A phenylalanine sat among the leucines, valines and methionines of this site, an aromatic ring on a long helical surface edged with glutamates. It belonged to our target, the small subunit of exodeoxyribonuclease 7 from Gammaproteobacteria. All the structures and binding effects here were predicted by computation, not measured in a laboratory.

The target sequence: MTGEFMSKQEENTAVDFEKDIAELEALVAKMESGKLTLEESLKAFEKGVGLARRCQQSLADAEARVSKLMQEMNFDTDD

The starting minibinder, 80 residues long: MSEEEKELKEIKKLSKKQEKNFEKVLVKEEAFEELFEKISDEKAKEAIKEEIIKFLRKLLKEIRERGKKLKKLKKKLKKR

Modelled complex:
Amino acid sequence: MTGEFMSKQEENTAVDFEKDIAELEALVAKMESGKLTLEESLKAFEKGVGLARRCQQSLADAEARVSKLMQEMNFDTDD
Amino acid sequence: MSEEEKELKEIKKLSKKQEKNFEKVLVKEEAFEELFEKISDEKAKEAIKEEIIKFLRKLLKEIRERGKKLKKLKKKLKKR
Repeated sequence: MTGEFMSKQEENTAVDFEKDIAELEALVAKMESGKLTLEESLKAFEKGVGLARRCQQSLADAEARVSKLMQEMNFDTDD
Repeated sequence: MSEEEKELKEIKKLSKKQEKNFEKVLVKEEAFEELFEKISDEKAKEAIKEEIIKFLRKLLKEIRERGKKLKKLKKKLKKR
């Protein structure tokens, strides 16, 4: 029951997040190899910033939902 | 305060810090593009490459840390 609910949200966020994280990891490793020119490094940086932005958005969405669920669990007037 | 509430507060702190750090990276990207157009010095070019790597590595670490904490918190909520 709860697993189905969390799986749906986790699936949406995990697909984008894992893909973008893997691309970002590979990109940084390529830059660290020392084989890129400055021009190539700036292009990689631009791409990396875009990937990081997507990761940030995915995490922000996941955090907001978790925060809301915990507030609802604690806000049921028990206090 | 419950352990989960403490963890959520920590994650919210990280989120706010990461938003500020991301804004700094955007400013640096624009500055590096301007510098690239004006720089012919090989030493300066290498310094820019090192800074670019440093910024991305920092972003990656912050994203991983926040993701790990969120994943851990989600697991705790599932078990409860």

The binder laid two helices along the target, covering that ring, Phe45, and reaching to target Met70. Each design added swaps to the running best, initially this starting sequence.

## Design 1

We began with Leu8→Phe, Leu26→Asp and Ile52→Met, and computed binding went up. In binder helix 1, Phe8 kept the leucine's contacts with target Ser67 and Met70 while adding Glu63, Val66 and Thr77. Asp26 turned a glancing contact with target Arg53 into a salt bridge. In helix 2, Met52 lay against target Ser41, Leu42 and Phe45. Broader packing and charge pairing may both have helped, and all three swaps were carried forward.

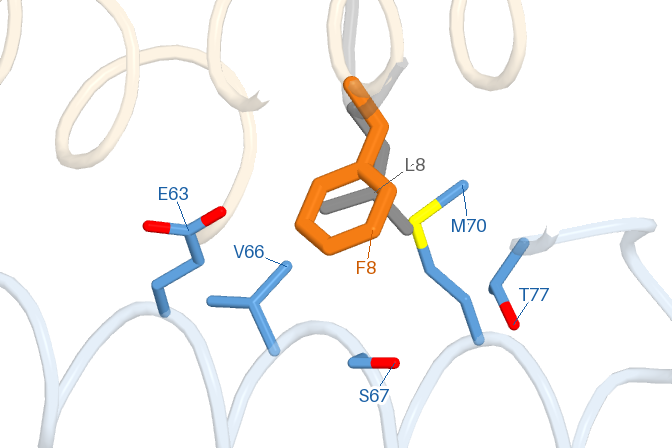
Leu8→Phe, old side chain gray and new orange, with target Glu63, Val66, Ser67, Met70 and Thr77 in blue. Dashes in these pictures mark polar contacts in a single prediction; the text goes by what most predictions agree on, which may be fewer bonds.

## Design 2

With Phe55→Leu, Ile63→Gln and Leu70→Ile, all in helix 2, computed binding went up. Gln63 gave up target Phe17, Ile21 and Cys55, but its amide hydrogen-bonded to the backbone of target Ala52. Leu55 still met target Phe45, and Ile70 kept target Ala62 and Glu63 while releasing Val66. No single swap could take the credit. This became the running best.

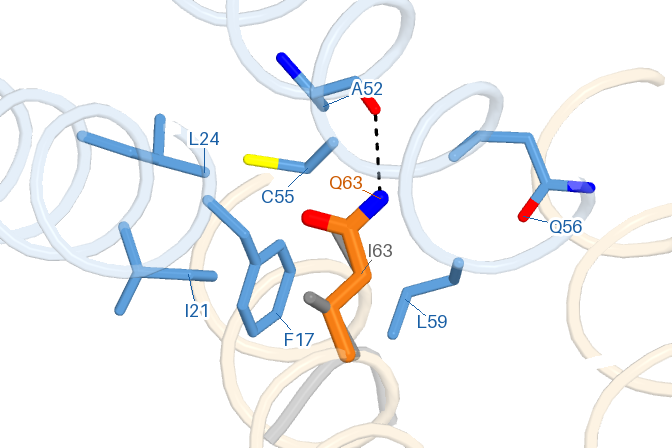
Ile63→Gln among target Phe17, Ile21, Ala52, Cys55 and Leu59.

## Design 3

Glu5→Lys, Phe32→Leu and Arg57→Lys sent computed binding down. Glu5, early in helix 1, had held the target's tail at Phe75 and Asp76, whereas lysine only grazed target Met70. Leu32 scarcely reached target Phe45, where the larger ring had rested. Lys57 kept the salt bridge to target Glu32 but lost the one to Glu25. Any of these losses could have contributed, and design 2 stood.

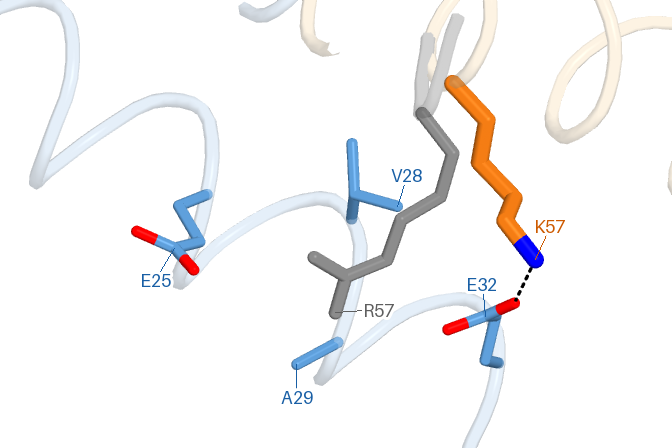
Arg57→Lys beside target Glu25, Val28 and Glu32.

## Design 4

Next came Phe8→Leu, Arg57→Pro and Ile70→Phe. Computed binding went down sharply. Leu8 retreated to target Ser67 and Met70, and Pro57 lost the salt bridges to target Glu25 and Glu32. Proline also lacks the backbone hydrogen a helix needs, so it may have disturbed helix 2. Phe70 gained target Leu59 and Val66, but that did not rescue the design.

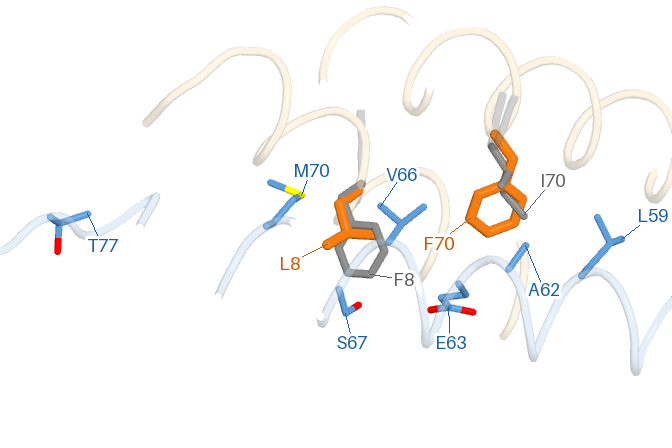
Phe8→Leu and Ile70→Phe with target Leu59, Glu63, Val66, Ser67 and Met70.

## Design 5

After Arg57→Lys, Leu77→Trp and Lys78→Pro, computed binding went down. Lys57 again let go of target Glu25. Near the end of helix 2, bulky Trp77 traded target Phe75 for Val66, while Pro78 had no lasting partner and may have frayed the helix. Binder Glu4 and Glu5 also lost target Phe75, suggesting a looser hold on the tail.

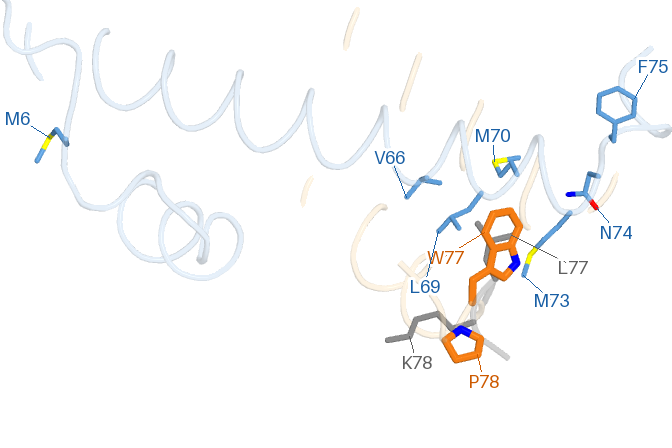
Leu77→Trp and Lys78→Pro near target Val66, Leu69, Met70, Met73 and Phe75.

## Design 6

Lys12→Ile, Phe32→Glu and Glu33→Gly, all in helix 1, took computed binding far down. None of the new residues kept a steady contact. Gone were Lys12's hydrogen bond to the backbone of target Thr77, Phe32's contact with target Phe45, and Glu33's with target Leu42. A carboxylate was probably a poor substitute for a ring, and flexible glycine may have weakened the helix.

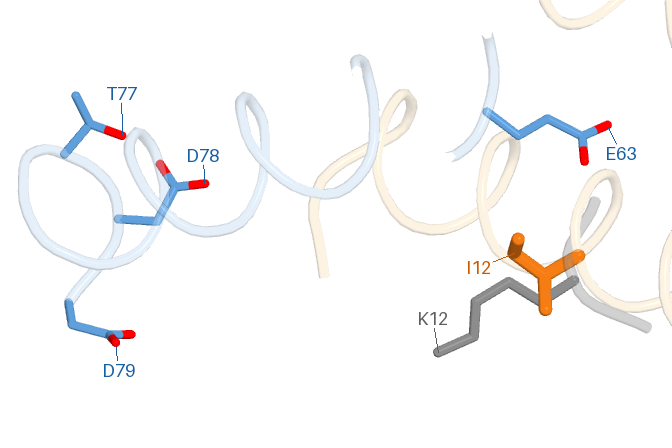
Lys12→Ile with target Glu63, Thr77, Asp78 and Asp79.

## Design 7

What about larger side chains, with Phe32→Trp, Leu55→Phe and Ile70→Phe? Computed binding went down. Trp32 and Phe55 both still touched target Phe45, and Phe70 added target Val66. Elsewhere, though, binder Phe36 lost target Leu42 and binder Met52 lost target Met31. One reading is that the extra bulk disturbed the packing around it.

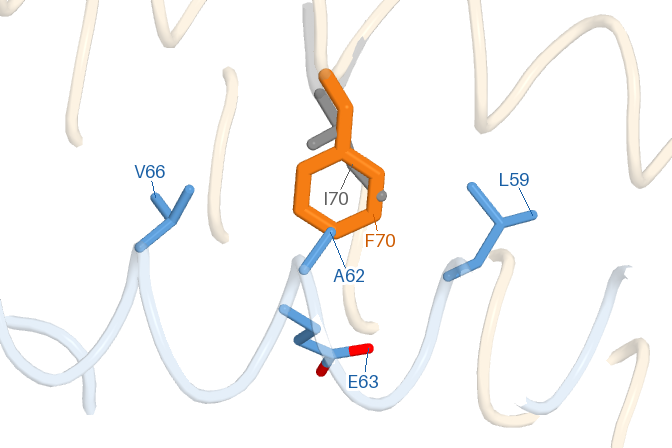
Ile70→Phe facing target Leu59, Ala62, Glu63 and Val66.

## Design 8

Phe36→Glu, Gln63→Leu and Arg64→Glu left computed binding about the same. Leu63 exchanged the hydrogen bond to target Ala52 for nonpolar contact with target Ile21 and Cys55. Glu36 sat near the like charge of target Glu39, and Glu64 faced target Glu25, formerly a salt-bridge partner. Perhaps packing offset the repulsion, or these charges mattered little. Design 2 remained the running best.

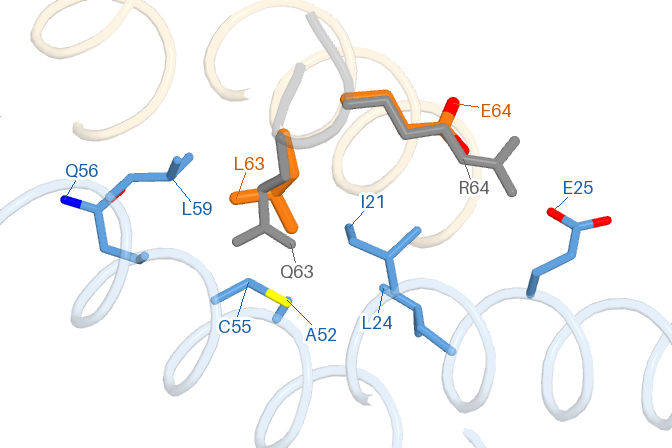
Gln63→Leu and Arg64→Glu with target Ile21, Glu25, Ala52 and Cys55.

## Design 9

With Glu5→Arg, Phe32→Val and Leu60→Ile, computed binding went down steeply. Arg5 only brushed the target's tail, losing the hydrogen bond to the Asp76 backbone, and little Val32 no longer reached target Phe45. Ile60 kept the leucine's partners and added target Val28. The losses at binder positions 5 and 32 echoed design 3, making them the likelier causes.

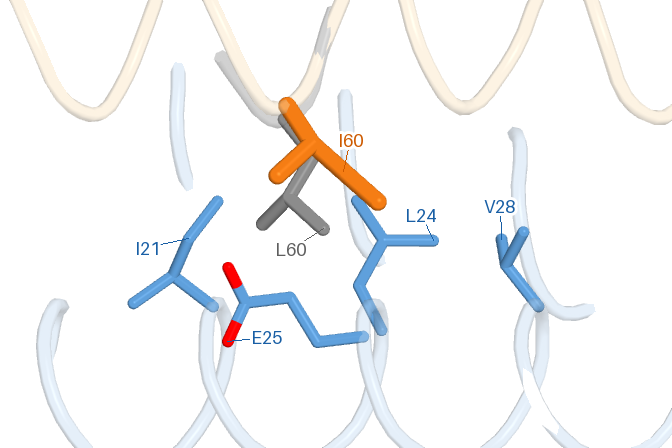
Leu60→Ile against target Ile21, Leu24, Glu25 and Val28.

## Design 10

Glu5→Arg, Ile11→Pro and Lys71→Met drove computed binding a long way down. Arg5 had no stable contact with the tail, Pro11 lost target Glu63, and neutral Met71 could not keep the salt bridge to target Glu18. Binder Phe8 also came away from target Glu63 and Val66, as we might expect if proline distorted helix 1.

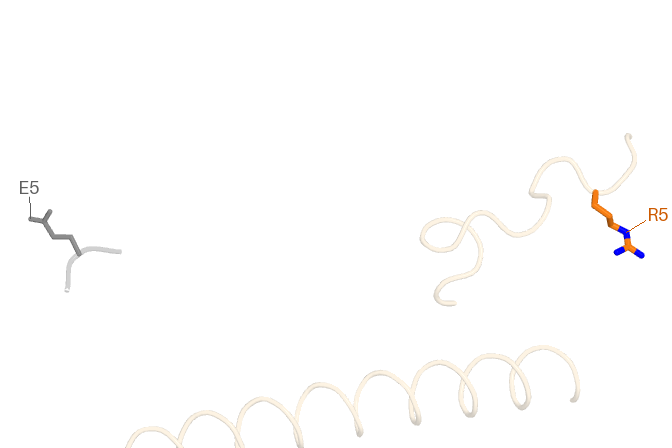
Glu5→Arg, with the old binder overlaid on the new pose and no target residue near enough to draw.

## Design 11

The swaps here were Lys9→Met, Met52→Lys and Arg57→Glu, and computed binding went down heavily. Lys52 lost target Met31 and Ser41 and brought a charge against nonpolar target Leu42 and Phe45, probably a costly place for one. Glu57 replaced the arginine's salt bridges with a like charge near target Glu32. Binder position 9 had hardly engaged the target to begin with.

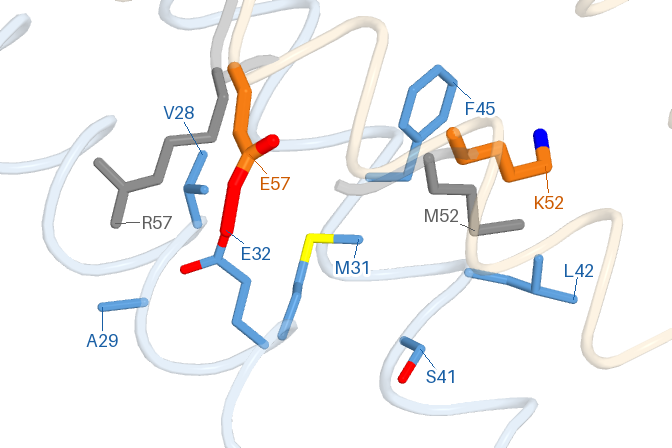
Met52→Lys and Arg57→Glu with target Met31, Glu32, Leu42 and Phe45.

## Design 12

Under Phe36→Ile, Met52→Ala and Gln63→Trp, computed binding went far down. The alanine retained only target Phe45, leaving Met31, Ser41 and Leu42, which probably opened a gap in the interface. Ile36 lost target Glu39. Trp63 spread onto target Leu24 and Cys55 and hydrogen-bonded to Gln56, but those gains did not save the combination.

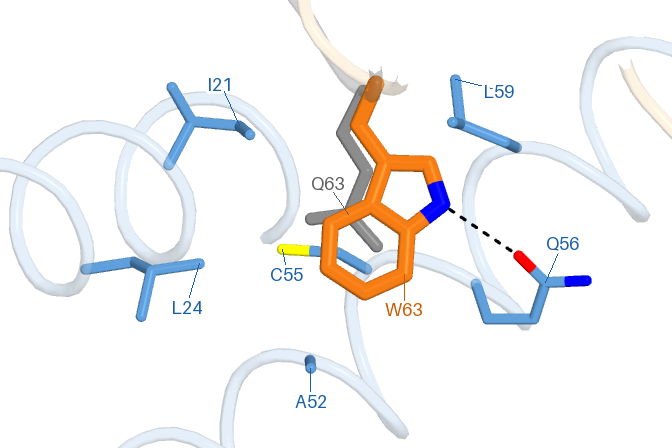
Gln63→Trp among target Leu24, Ala52, Cys55, Gln56 and Leu59.

## Design 13

Glu4→Pro, Glu33→Asp and Arg80→Ile hardly moved computed binding. Pro4 still met target Phe75, and Ile80, at the binder's tip, kept target Met73 and Phe75. The shorter Asp33 lost target Leu42 and stayed near Glu46. Proline was probably tolerated here because a helix's first turn does not need its backbone hydrogen. The swaps were not kept.

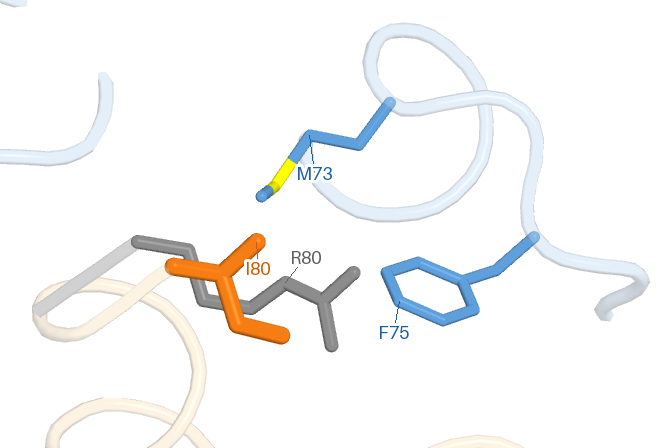
Arg80→Ile beside target Met73 and Phe75.

## Design 14

With Phe36→Met, Leu55→Val and Leu73→Met, computed binding held about level. Each replacement inherited the same target partners: Leu38, Glu39 and Leu42 for Met36, Phe45 for Val55, and Val66 for binder Met73. These spots seemed to accept nonpolar side chains of differing shape, and the running best was unchanged.

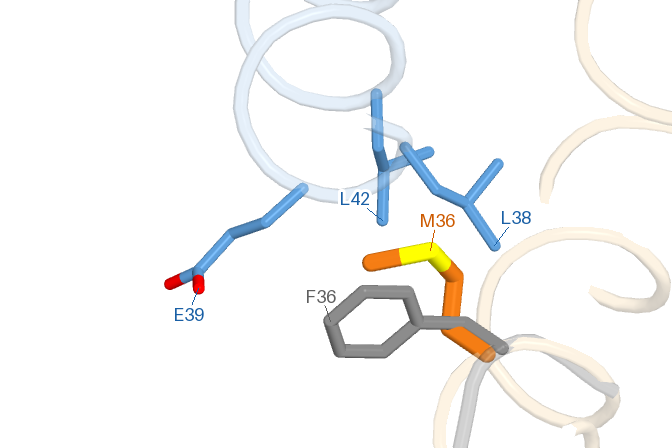
Phe36→Met against target Leu38, Glu39 and Leu42.

## Design 15

Then came Lys16→Arg, Phe22→Tyr and Phe36→Val, and computed binding stayed much the same. Arg16 found a salt bridge to target Asp79, Tyr22 added a hydrogen bond to the backbone of target Ala52, and Val36 kept the ring's partners. New polar bonds must repay the cost of leaving water, which may be why these brought no net gain.

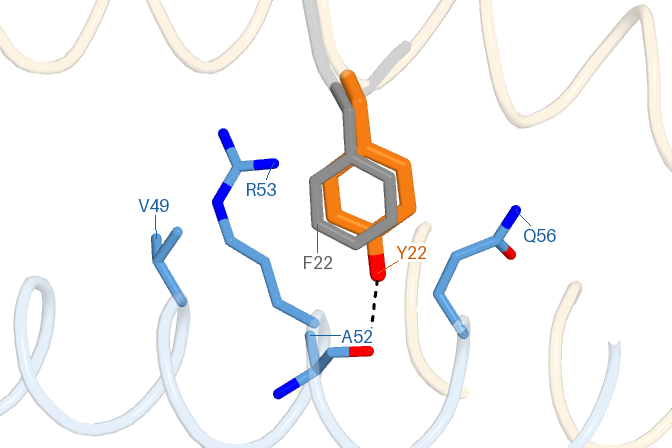
Phe22→Tyr with target Val49, Ala52, Arg53 and Gln56.

## Design 16

Ile11→Phe, Glu29→Asn and Arg57→Glu made no real difference to computed binding. Phe11 stayed on target Glu63, while Asn29 kept target Phe45 and removed a negative charge near Glu46. Glu57 again lost the salt bridges to target Glu25 and Glu32. So Arg57 was dispensable in this company, which pointed toward Met52→Lys as the larger problem in design 11.

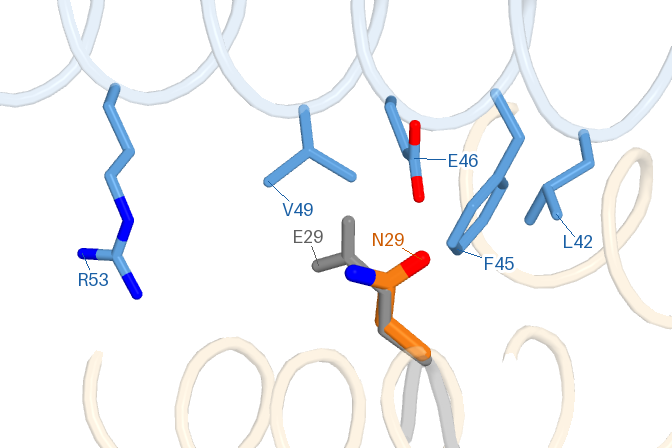
Glu29→Asn near target Phe45, Glu46 and Val49.

## Design 17

After Arg66→Ile, Lys68→Glu and Lys78→Met, computed binding was essentially unchanged. Ile66 kept target Leu59 but surrendered a hydrogen bond to target Gln56 and a salt bridge to Glu63, suggesting that these polar links added little. Binder positions 68 and 78 had little or no contact with the target, before or after.

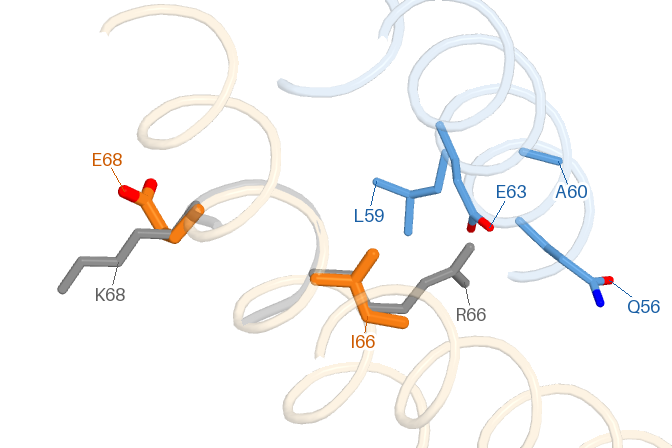
Arg66→Ile and Lys68→Glu with target Gln56, Leu59 and Glu63.

## Design 18

Glu29→Met, Arg64→Glu and Ile70→Leu left computed binding roughly where it was. Met29 extended from target Phe45 onto Glu46 and Val49, and Leu70 regained target Val66. Glu64 again turned the salt bridge with target Glu25 into a meeting of like charges. The effects may have cancelled, or each may have been small.

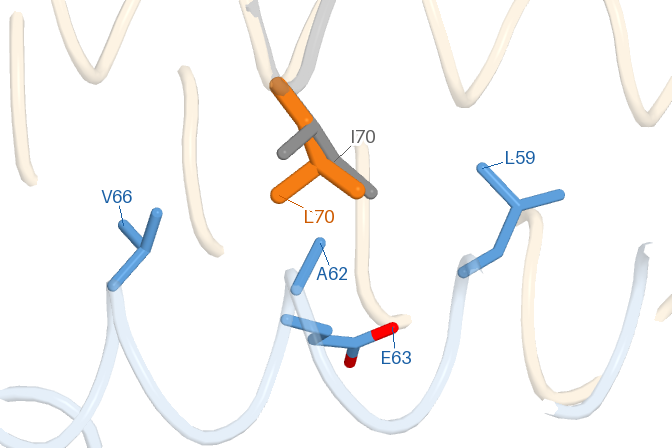
Ile70→Leu facing target Leu59, Ala62, Glu63 and Val66.

## What the predictions favored

The overall best was design 2, carrying Leu8→Phe, Leu26→Asp, Ile52→Met, Phe55→Leu, Ile63→Gln and Leu70→Ile. Its computed binding was far above the start's, and its interface was predicted with confidence.

Its sequence: MSEEEKEFKEIKKLSKKQEKNFEKVDVKEEAFEELFEKISDEKAKEAIKEEMIKLLRKLLKEQRERGKKIKKLKKKLKKR

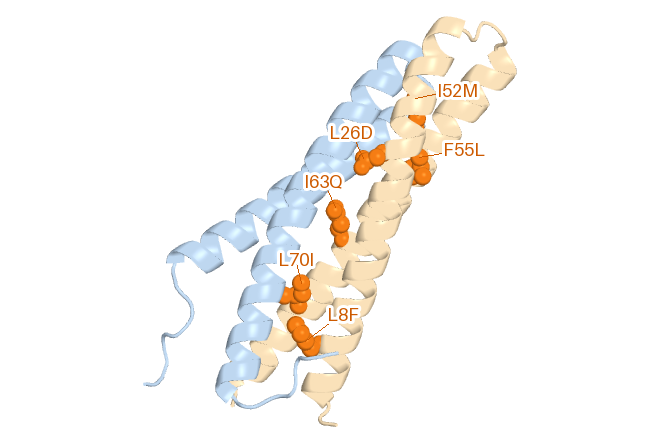
The final complex, target pale blue and binder pale orange, with side chains that differ from the start as orange spheres.

So what did this target want? Because swaps came in groups, the lessons are inferences. The predictions favored nonpolar cover around target Met31, Leu42 and Phe45: a long, uncharged Met52 and a phenylalanine at binder position 32, with binder Leu56 and Leu60 continuing the strip. At the other end, they favored binder Phe8 across target Val66 and Met70, and binder Glu5 and Leu77 against the tail. In between, binder Asp26 suited target Arg53.

Medium-sized side chains served at binder positions 55, 63 and 70. Position 36 was permissive, and the salt bridges from binder Arg57, Arg64 and Arg66 could each be lost in some combination without a clear penalty. The predictions disfavored a charge or a tiny side chain at binder position 52, a positive charge at 5, replacement of Phe32, bulky rings at 63 or 70, and proline beyond the first turn of a helix.